Interviewer: The target is a phage tail assembly chaperone-like domain-containing protein from Alteromonadales, possibly just one domain of it. The binder is an antibody Fv.

Target: MESQVSDFENQMPAEQLLAESKWATVKAIRDAHLKATDWVVVKHQEVGEALPEEFVAYRQALRDIPQTFDNPDEVVWPQKPAI

Starting binder: VH: EVQLVESGGGLVQPGGSLRLSCAASGFSLSRFYMNWVRQAPGKGLEWVGEIESEDDGGTTHYAESVKGRFTISRDDSKNSLYLQMNSLKTEDTAVYYCARQKAIIVGPYATVKTLDPWGQGTTVTVSS VL: DIVMTQTPLSLSVTPGQPASISCKSSQSLVYSDGYNRLNWVLQKPGQSPQRLIYEASTRFSGVPDRFSGSGSGTDFTLKISRVEAEDVGVYYCMQMKGLPTFGQGTKLEIK

Predicted structure:
């Protein structure tokens, strides 16, 4: 590999780029799970009801995934509450 | 070794401004929500504010006592967190800590949050 | 905001004796899941704060088993079964159900 010193030596190591790519995939999956439960939020807002606490906890656990795990390959997804 | 190191503290007059930095090492800041917490002389800990990860939109939240005067920002490419403090008051005199927000799985639908690690702190003195 | 109230604010203990610190929140720190969003934090003299306990009762790795947390909802207790000299410092409860708030702190001293 022919390198220009400043550009290529400032690149992240390959392990860091792979880890960032895996975290981007984890985030996309997390966002899809959040989107899939948006209807529960909207439904309860339309009838003036609070979101059930198990959905509050579930959606928070989803948001917390990047801060819960050090290794993206070891992510364990929270279980979606019934209904 | 995961570490947070604050810097930028000093003496400033009321109405002045100061910018604090928090340098992270041993982990990538980009995944984490980050917090500022302060401690006035002889007093307890007071939460100042948080910033969410860039991936979650980088949204900030502030204690009412600093809202409109303080701004938290992050630069994940430099692994650094910042606190811009404007319109400083004598009651802002404190040691300022940055702290990383972590989450811990406790149940099938649930996490709980903690702050770990904490930095060593940087001292801000607002005095005429 | 969730207000956290600690008692006592100061505690002087003979080495080897137990200590007990109370923390009360203005709102429940649990959702229907039963998990308390309460942390205990220690600030030793001249040091930054350090973690002790999460989820009201679970010790972080490296925390001695003489520290125990209990309680649920709004009423929480930190106990030290046999106080040692290294335990001196200020103990804070901290909730993270909402935006973080701290108790006033309890200063533990050896007499």
């Amino acid at each position: 590999m022919e390198s220009q010193v400043s550009d290529f030596e400032n690149q992240m190591p390959a392990e860091q780029l792979l880890a960032e790519s895996k975290w981007a995939t984890v985030k996309a999956i997390r966002d899809a799970h959040l989107k899939a439960t948006d209807w529960v939020v909207v439904k309860h807002q339309e009838v003036g009801e609070a979101l059930p606490e198990e959905f509050v906890a579930y959606r928070q656990a989803l948001r917390d995934i990047p801060q819960t795990f050090d290794n993206p390959d070891e992510v364990v997804w929270p279980q979606k509450p019934a209904i | 070794e995961v570490q947070l190191v604050e810097s930028g503290g000093g003496l400033v007059q009321p109405g002045g401004s100061l910018r604090l930095s928090c340098a992270a090492s041993g982990f990538s800041l980009s995944r984490f929500y980050m917090n500022w917490v302060r401690q006035a002389p002889g007093k307890g800990l007071e939460w100042v504010g948080e910033i969410e990860s860039e991936d979650d939109g980088g949204t900030t939240h502030y204690a009412e006592s600093v809202k409109g005067r303080f701004t938290i920002s992050r630069d994940d490419s430099k692994n650094s967190l910042y606190l811009q403090m404007n319109s400083l008051k004598t009651e802002d005199t404190a040691v300022y800590y940055c702290a990383r927000q972590k989450a811990i799985i406790v149940g099938p639908y649930a996490t709980v949050k903690t702050l770990d690690p904490w930095g060593q702190g940087t001292t801000v003195t607002v005095s005429s | 905001d969730i207000v956290m109230t600690q008692t006592p604010l100061s505690l002087s203990v003979t080495p080897g004796q137990p200590a007990s610190i109370s923390c009360k929140s203005s709102q429940s720190l649990v959702y229907s899941d039963g998990y308390n969003r309460l942390n205990w934090v220690l600030q030793k003299p001249g040091q930054s704060p350090q973690r002790l306990i999460y989820e009201a009762s679970t010790r972080f790795s490296g925390v001695p088993d003489r520290f125990s947390g209990s309680g649920s909802g709004t009423d929480f207790t930190l106990k030290i079964s046999r106080v040692e000299a290294e335990d001196v410092g200020v103990y804070y409860c901290m909730q993270m159900k909402g935006l973080p708030t701290f108790g006033q702190g309890t200063k533990l001293e050896i007499k």

Where do they meet?

Designer: On target helices bearing Trp23 to Arg30 and Glu53 to Thr68, and loops around Phe69 and Gln79. Binder residues carry VH or VL, and numbering is sequential along each chain. The structures and the effects on binding are all computed, with no experimental test behind them.

Interviewer: VH Arg31 rests against the target's Trp23 and Pro66 and hydrogen-bonds to the backbone of Pro66 and Phe69. VL Tyr31 contacts target Glu53 and Val56. Which way does affinity move with VH Arg31Tyr/VL Tyr31Ala?

Designer: Downward, by prediction. The mutant has no reliable modelled pose, so I can't describe its contacts or blame either substitution alone.

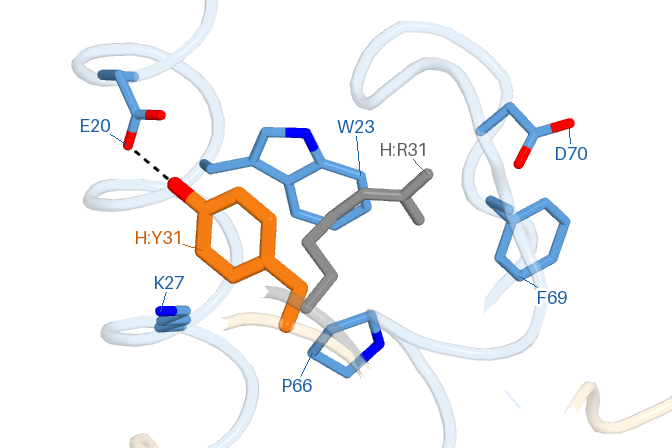
VH Arg31Tyr, old side chain gray and new orange, with target residues including Trp23, Pro66 and Phe69 in blue. These views use one predicted model apiece and draw its polar contacts as dashes; the text counts only contacts that most of the models share.

Interviewer: VH Ala103 sits against target Asp64, Gln67 and Thr68, pairing backbones with Gln67, while VH Lys113 touches Gln60. Does VH Ala103Asn/VH Lys113Asn damage binding?

Designer: It does; predicted binding suffers. The placement is again too uncertain to explain why, and the starting sequence remains the working design.

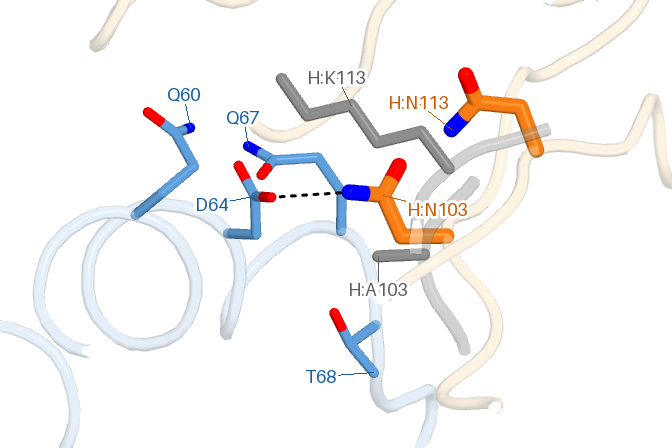
VH Ala103Asn/VH Lys113Asn beside target Gln60, Asp64, Gln67 and Thr68.

Interviewer: Back at the residues facing target Trp23 and Glu53, how would you classify VH Arg31Ser/VL Tyr31Trp: enhancing, neutral or detrimental?

Designer: Detrimental in the prediction, with no trustworthy pose. Losing the arginine's hydrogen bonds is a plausible cause, but this pair doesn't isolate it.

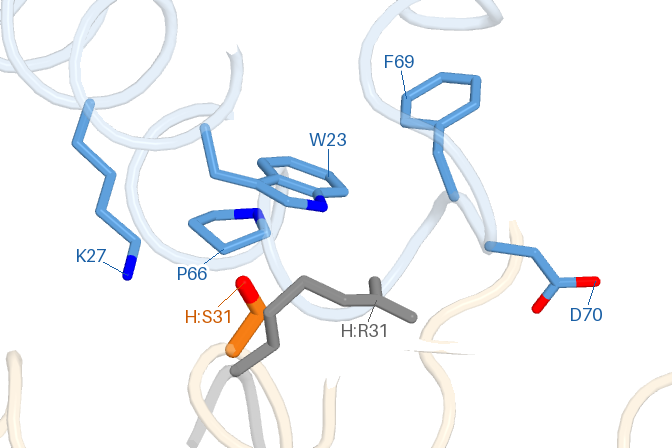
VH Arg31Ser with target Trp23, Pro66 and Phe69.

Interviewer: VH Tyr109 lies against target Tyr58, Gln79 and Pro81, with a backbone hydrogen bond to Tyr58. Would VH Tyr109Arg strengthen the grip?

Designer: Yes, it strengthens predicted binding, and this becomes the working design. Arginine gives up the bond to Tyr58, still touches Tyr58 and Pro81, and hydrogen-bonds to the Gln79 backbone. Its long stem probably stands in for the ring, while its polar tip suits an exposed backbone carbonyl.

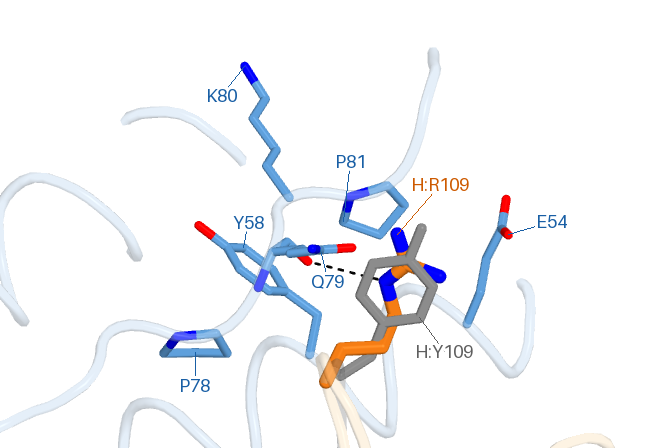
VH Tyr109Arg among target Tyr58, Gln79 and Pro81.

Interviewer: VH Val112 has no lasting contact with the target. Is VH Val112Thr expected to enhance or reduce affinity?

Designer: Expected to do neither, so valine stays. The similarly shaped threonine doesn't engage the target either, which likely explains it.

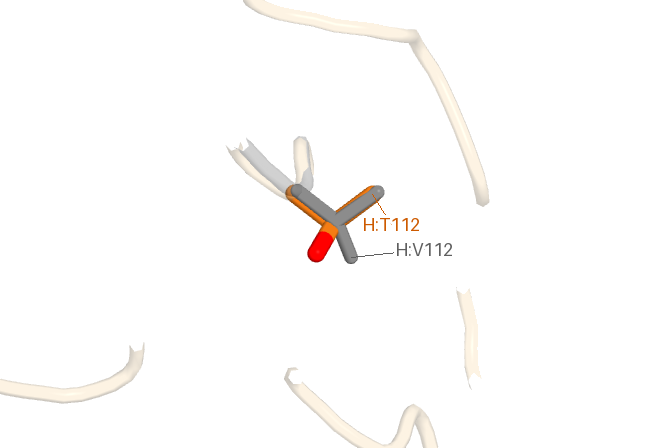
VH Val112Thr, with no target residue near enough to draw.

Interviewer: VL Ser32 touches target Glu53 and hydrogen-bonds to it through both backbone and side chain. Where does affinity go with VL Ser32Ala?

Designer: Predicted affinity stays about level, and the mutant isn't kept. The backbone bond survives, and VH Lys113 picks up contact with target Gln60. The hydroxyl seems dispensable.

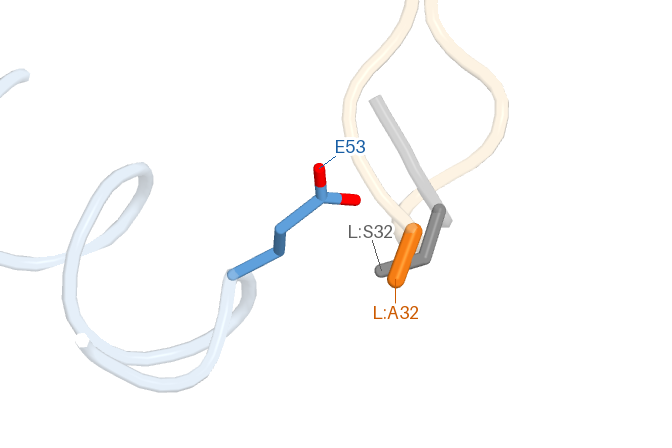
VL Ser32Ala next to target Glu53.

Interviewer: VL Tyr31 leans on target Glu53 and Val56. Does VL Tyr31His harm binding?

Designer: It doesn't; computed binding is roughly stable, and tyrosine stays. Histidine only grazes Glu53, and VH Thr111 loses its packing against target Asp64. New salt bridges may compensate, from VH Asp55 to target Arg30 and from VH Lys113 to Asp64.

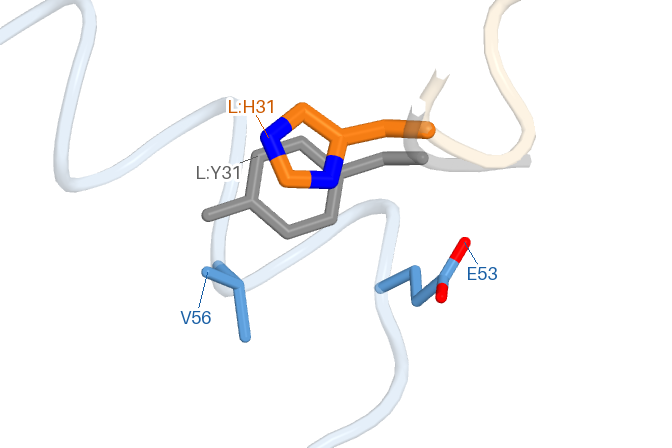
VL Tyr31His with target Glu53 and Val56.

Interviewer: VH Arg109 spans target Tyr58, Gln79 and Pro81. VH Thr111 touches target Ala61 and Asp64, hydrogen-bonding to the latter. How do you classify VH Arg109Ile/VH Thr111Ser?

Designer: As detrimental to predicted affinity. Isoleucine contacts Pro78 and Gln79 instead, serine keeps only the hydrogen bond, and neighbouring VH Pro108 loses its hold on Gln79. Either shorter side chain could be responsible.

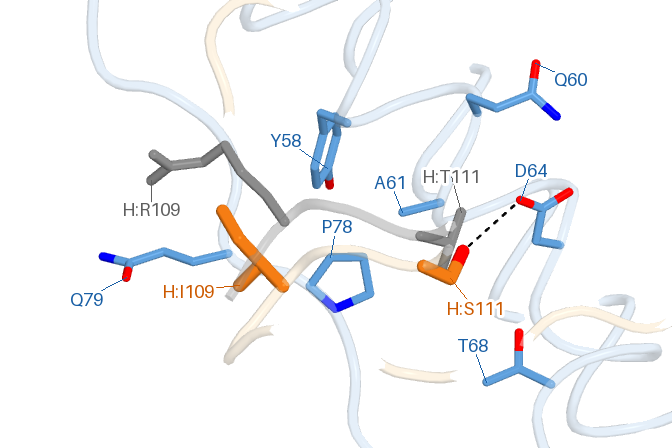
VH Arg109Ile/VH Thr111Ser with target Tyr58, Ala61, Asp64, Pro78 and Gln79.

Interviewer: Take VH Arg31 again, with its bonds to the target backbone at Pro66 and Phe69. Would VH Arg31Tyr alone tighten the grip?

Designer: No, the modelled grip weakens. Tyrosine still meets target Trp23, and its backbone bonds to Gln67, but the arginine's bonds vanish, as does VH Thr111's packing against Asp64. A ring apparently can't replace arginine's hydrogen-bond donors here.

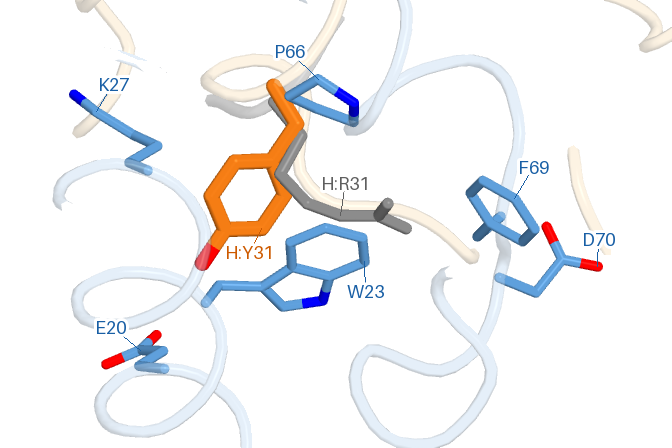
VH Arg31Tyr near target Trp23, Pro66 and Phe69.

Interviewer: VH Pro108 rests on target Gln79, and their backbones hydrogen-bond. Should VH Pro108Glu enhance or reduce affinity?

Designer: It's expected to reduce it. Glutamate makes the same contacts, so they don't explain the result. Perhaps proline's rigidity helps hold the loop in shape.

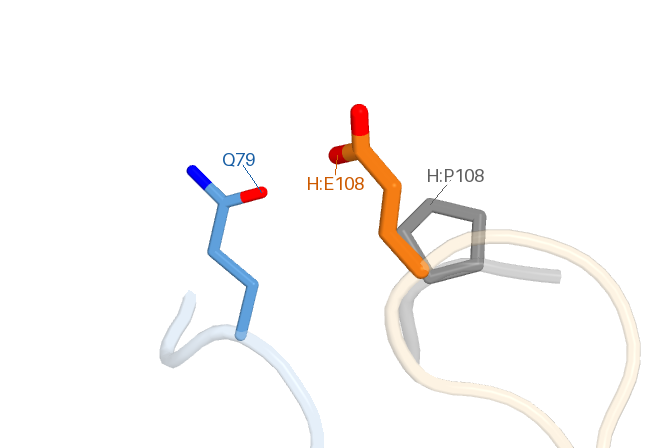
VH Pro108Glu beside target Gln79.

Interviewer: VH Arg109 reaches target Tyr58 and Pro81, and VL Ser32 holds Glu53. Which way does affinity move with VH Arg109Ile/VL Ser32Tyr?

Designer: Sharply downward, in the prediction. Tyrosine keeps the backbone bond and spreads over target Glu53, Glu54 and Ala57. But isoleucine again shifts to Pro78 and Gln79, VH Pro108 lets go of Gln79, and VH Thr111 loses packing against Asp64. That recurring disruption makes isoleucine a suspect, though tyrosine may contribute.

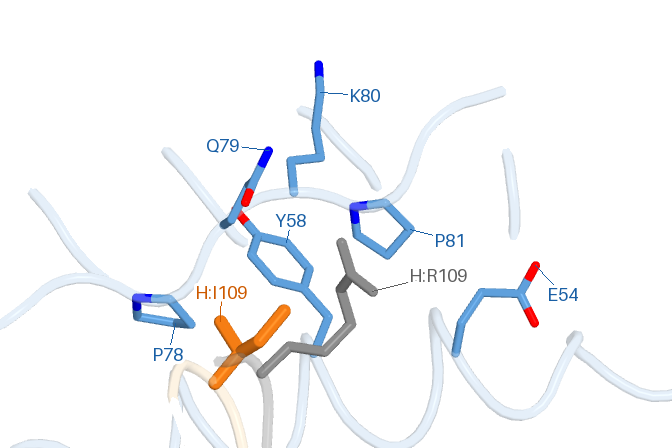
VH Arg109Ile with target Tyr58, Pro78, Gln79 and Pro81.

Interviewer: That arginine also bonds to the target's Gln79 backbone. Does VH Arg109Leu by itself damage binding?

Designer: It does; predicted binding suffers badly. Leucine touches only Gln79, and VH Pro108 no longer nestles against that residue, although VH Lys113 gains a salt bridge to target Asp64. Tyrosine and arginine both reach Tyr58 and Pro81, whereas leucine and isoleucine appear too short.

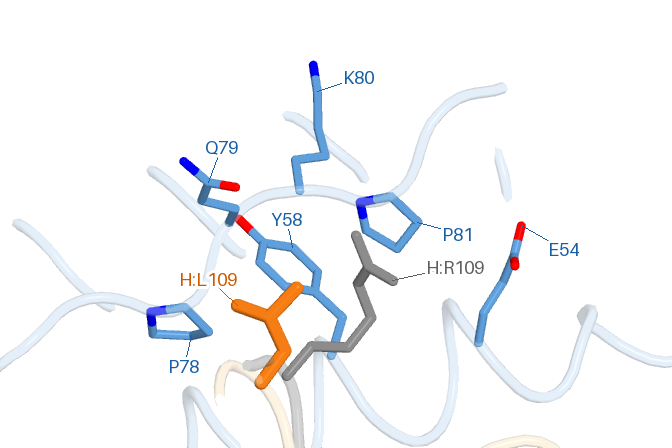
VH Arg109Leu among target Tyr58, Gln79 and Pro81.

Interviewer: VH Ile105 covers target Thr68 and Phe69. Is VH Ile105Pro enhancing, neutral or detrimental?

Designer: Detrimental, as modelled. Proline keeps Thr68 but misses Phe69, while VH Lys113 again bridges to Asp64. The lost hydrophobic contact or proline's backbone constraint could account for it.

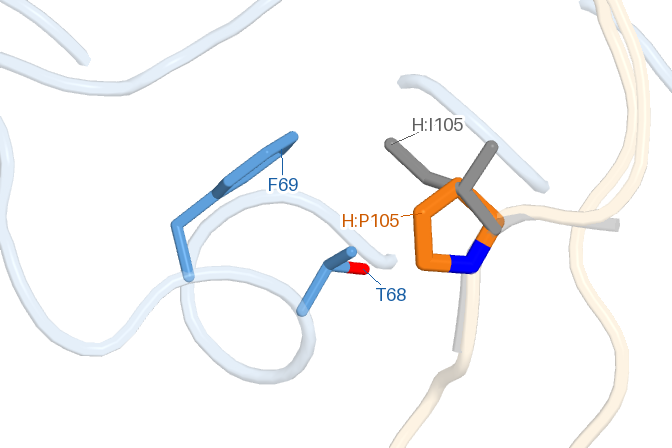
VH Ile105Pro against target Thr68 and Phe69.

Interviewer: VH Ala103 is tucked against target Asp64, Gln67 and Thr68. Would VH Ala103Asn alone strengthen binding?

Designer: No, predicted binding stays roughly where it is, and alanine remains. Asparagine preserves those contacts and adds a hydrogen bond to Asp64, while gains and losses elsewhere may cancel. This points to VH Lys113Asn, or the combination, as the earlier pair's problem, although that mutant also differs at VH position 109.

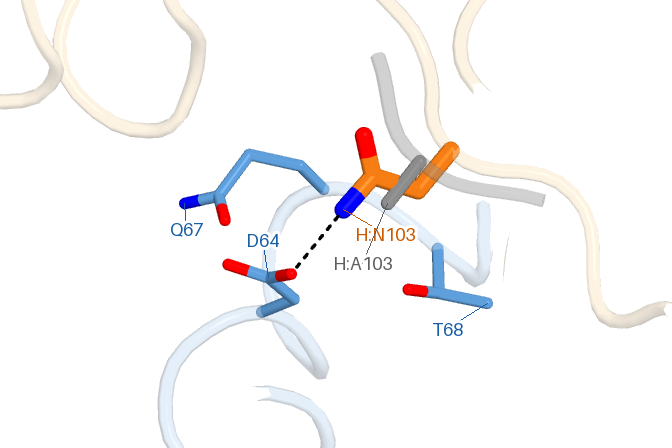
VH Ala103Asn with target Asp64, Gln67 and Thr68.

Interviewer: In the working design, VH Lys113 only brushes target Gln60 and Asp64, and VL Ser32 hydrogen-bonds to Glu53. Is VH Lys113Val/VL Ser32Ala expected to enhance or reduce affinity?

Designer: Expected to enhance it, and both substitutions carry forward. Valine just skims Asp64; alanine lies against target Glu53 and Val56 without hydrogen bonds. VL Tyr31 trades Glu53 for Gln60, and VH Lys102 swaps a salt bridge with target Asp70 for a bond to the Thr68 backbone. These contacts offer no clear explanation. Since the alanine alone is about neutral, valine or the pairing probably matters.

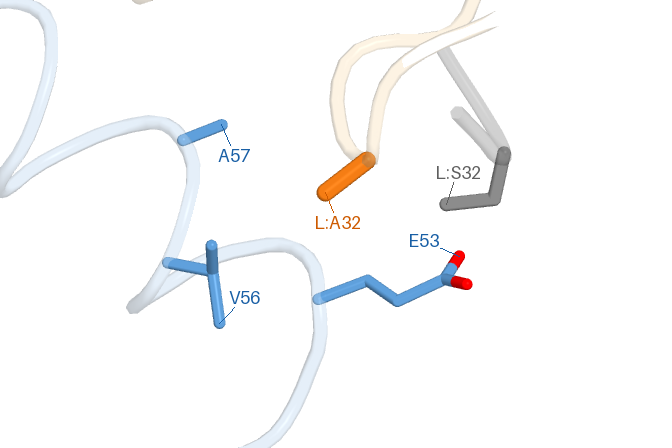
VL Ser32Ala near target Glu53, Val56 and Ala57, with the old binder overlaid on the new pose.

Interviewer: With VH Val113 scarcely reaching target Asp64, where does VH Val113Arg take affinity?

Designer: Upward, by prediction, so it joins the working design. Arginine lies along target Gln60 and Asp64 and forms a salt bridge with Asp64. VH Gln101 now settles against target Gln67, VL Tyr31 returns to Glu53, and VL Ala32 exchanges packing against Glu53 for a backbone bond to it. Arginine's reach and broad charged tip likely engage the carboxylate more steadily than lysine does.

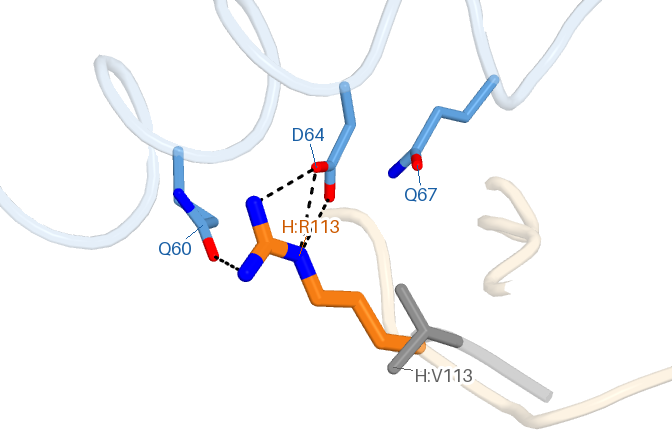
VH Val113Arg beside target Gln60, Asp64 and Gln67.

Interviewer: Which design comes out best overall?

Designer: The one carrying VH Tyr109Arg/VH Lys113Arg/VL Ser32Ala relative to the start. It is predicted to bind far better, with a confidently modelled interface.

Its sequence: VH: EVQLVESGGGLVQPGGSLRLSCAASGFSLSRFYMNWVRQAPGKGLEWVGEIESEDDGGTTHYAESVKGRFTISRDDSKNSLYLQMNSLKTEDTAVYYCARQKAIIVGPRATVRTLDPWGQGTTVTVSS VL: DIVMTQTPLSLSVTPGQPASISCKSSQSLVYADGYNRLNWVLQKPGQSPQRLIYEASTRFSGVPDRFSGSGSGTDFTLKISRVEAEDVGVYYCMQMKGLPTFGQGTKLEIK

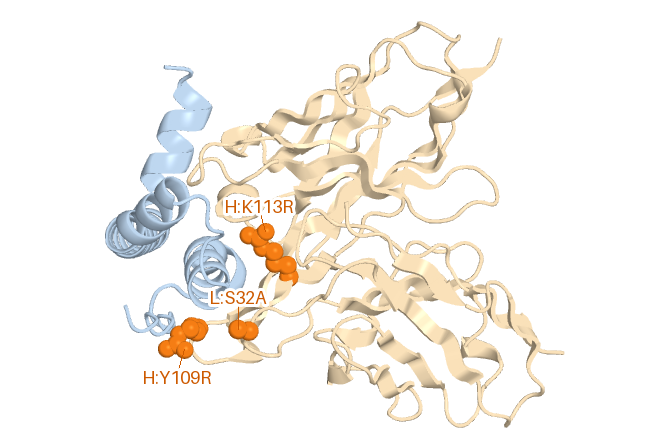
The whole final complex, target pale blue and binder pale orange, with side chains that differ from the start as orange spheres.

Interviewer: So what does this target want from a binder?

Designer: The predictions favor arginine at VH 31 for the target backbone at Pro66 and Phe69, at VH 109 for Tyr58, Gln79 and Pro81, and at VH 113 for Gln60 and Asp64. They also favor keeping hydrophobic VH Ile105 against target Phe69 and rigid VH Pro108 beside Gln79. VH Phe32, VH Tyr33 and VH Ala103 surround target Gln67, and VH Thr111 bonds to Asp64, though their individual contributions remain unsettled.

There is some latitude: asparagine at VH 103, threonine at VH 112, histidine at VL 31 and alanine at VL 32 each leave predicted binding about level. What the predictions discourage is tyrosine at VH 31, proline at VH 105, glutamate at VH 108 and, above all, a shorter, branched aliphatic side chain at VH 109.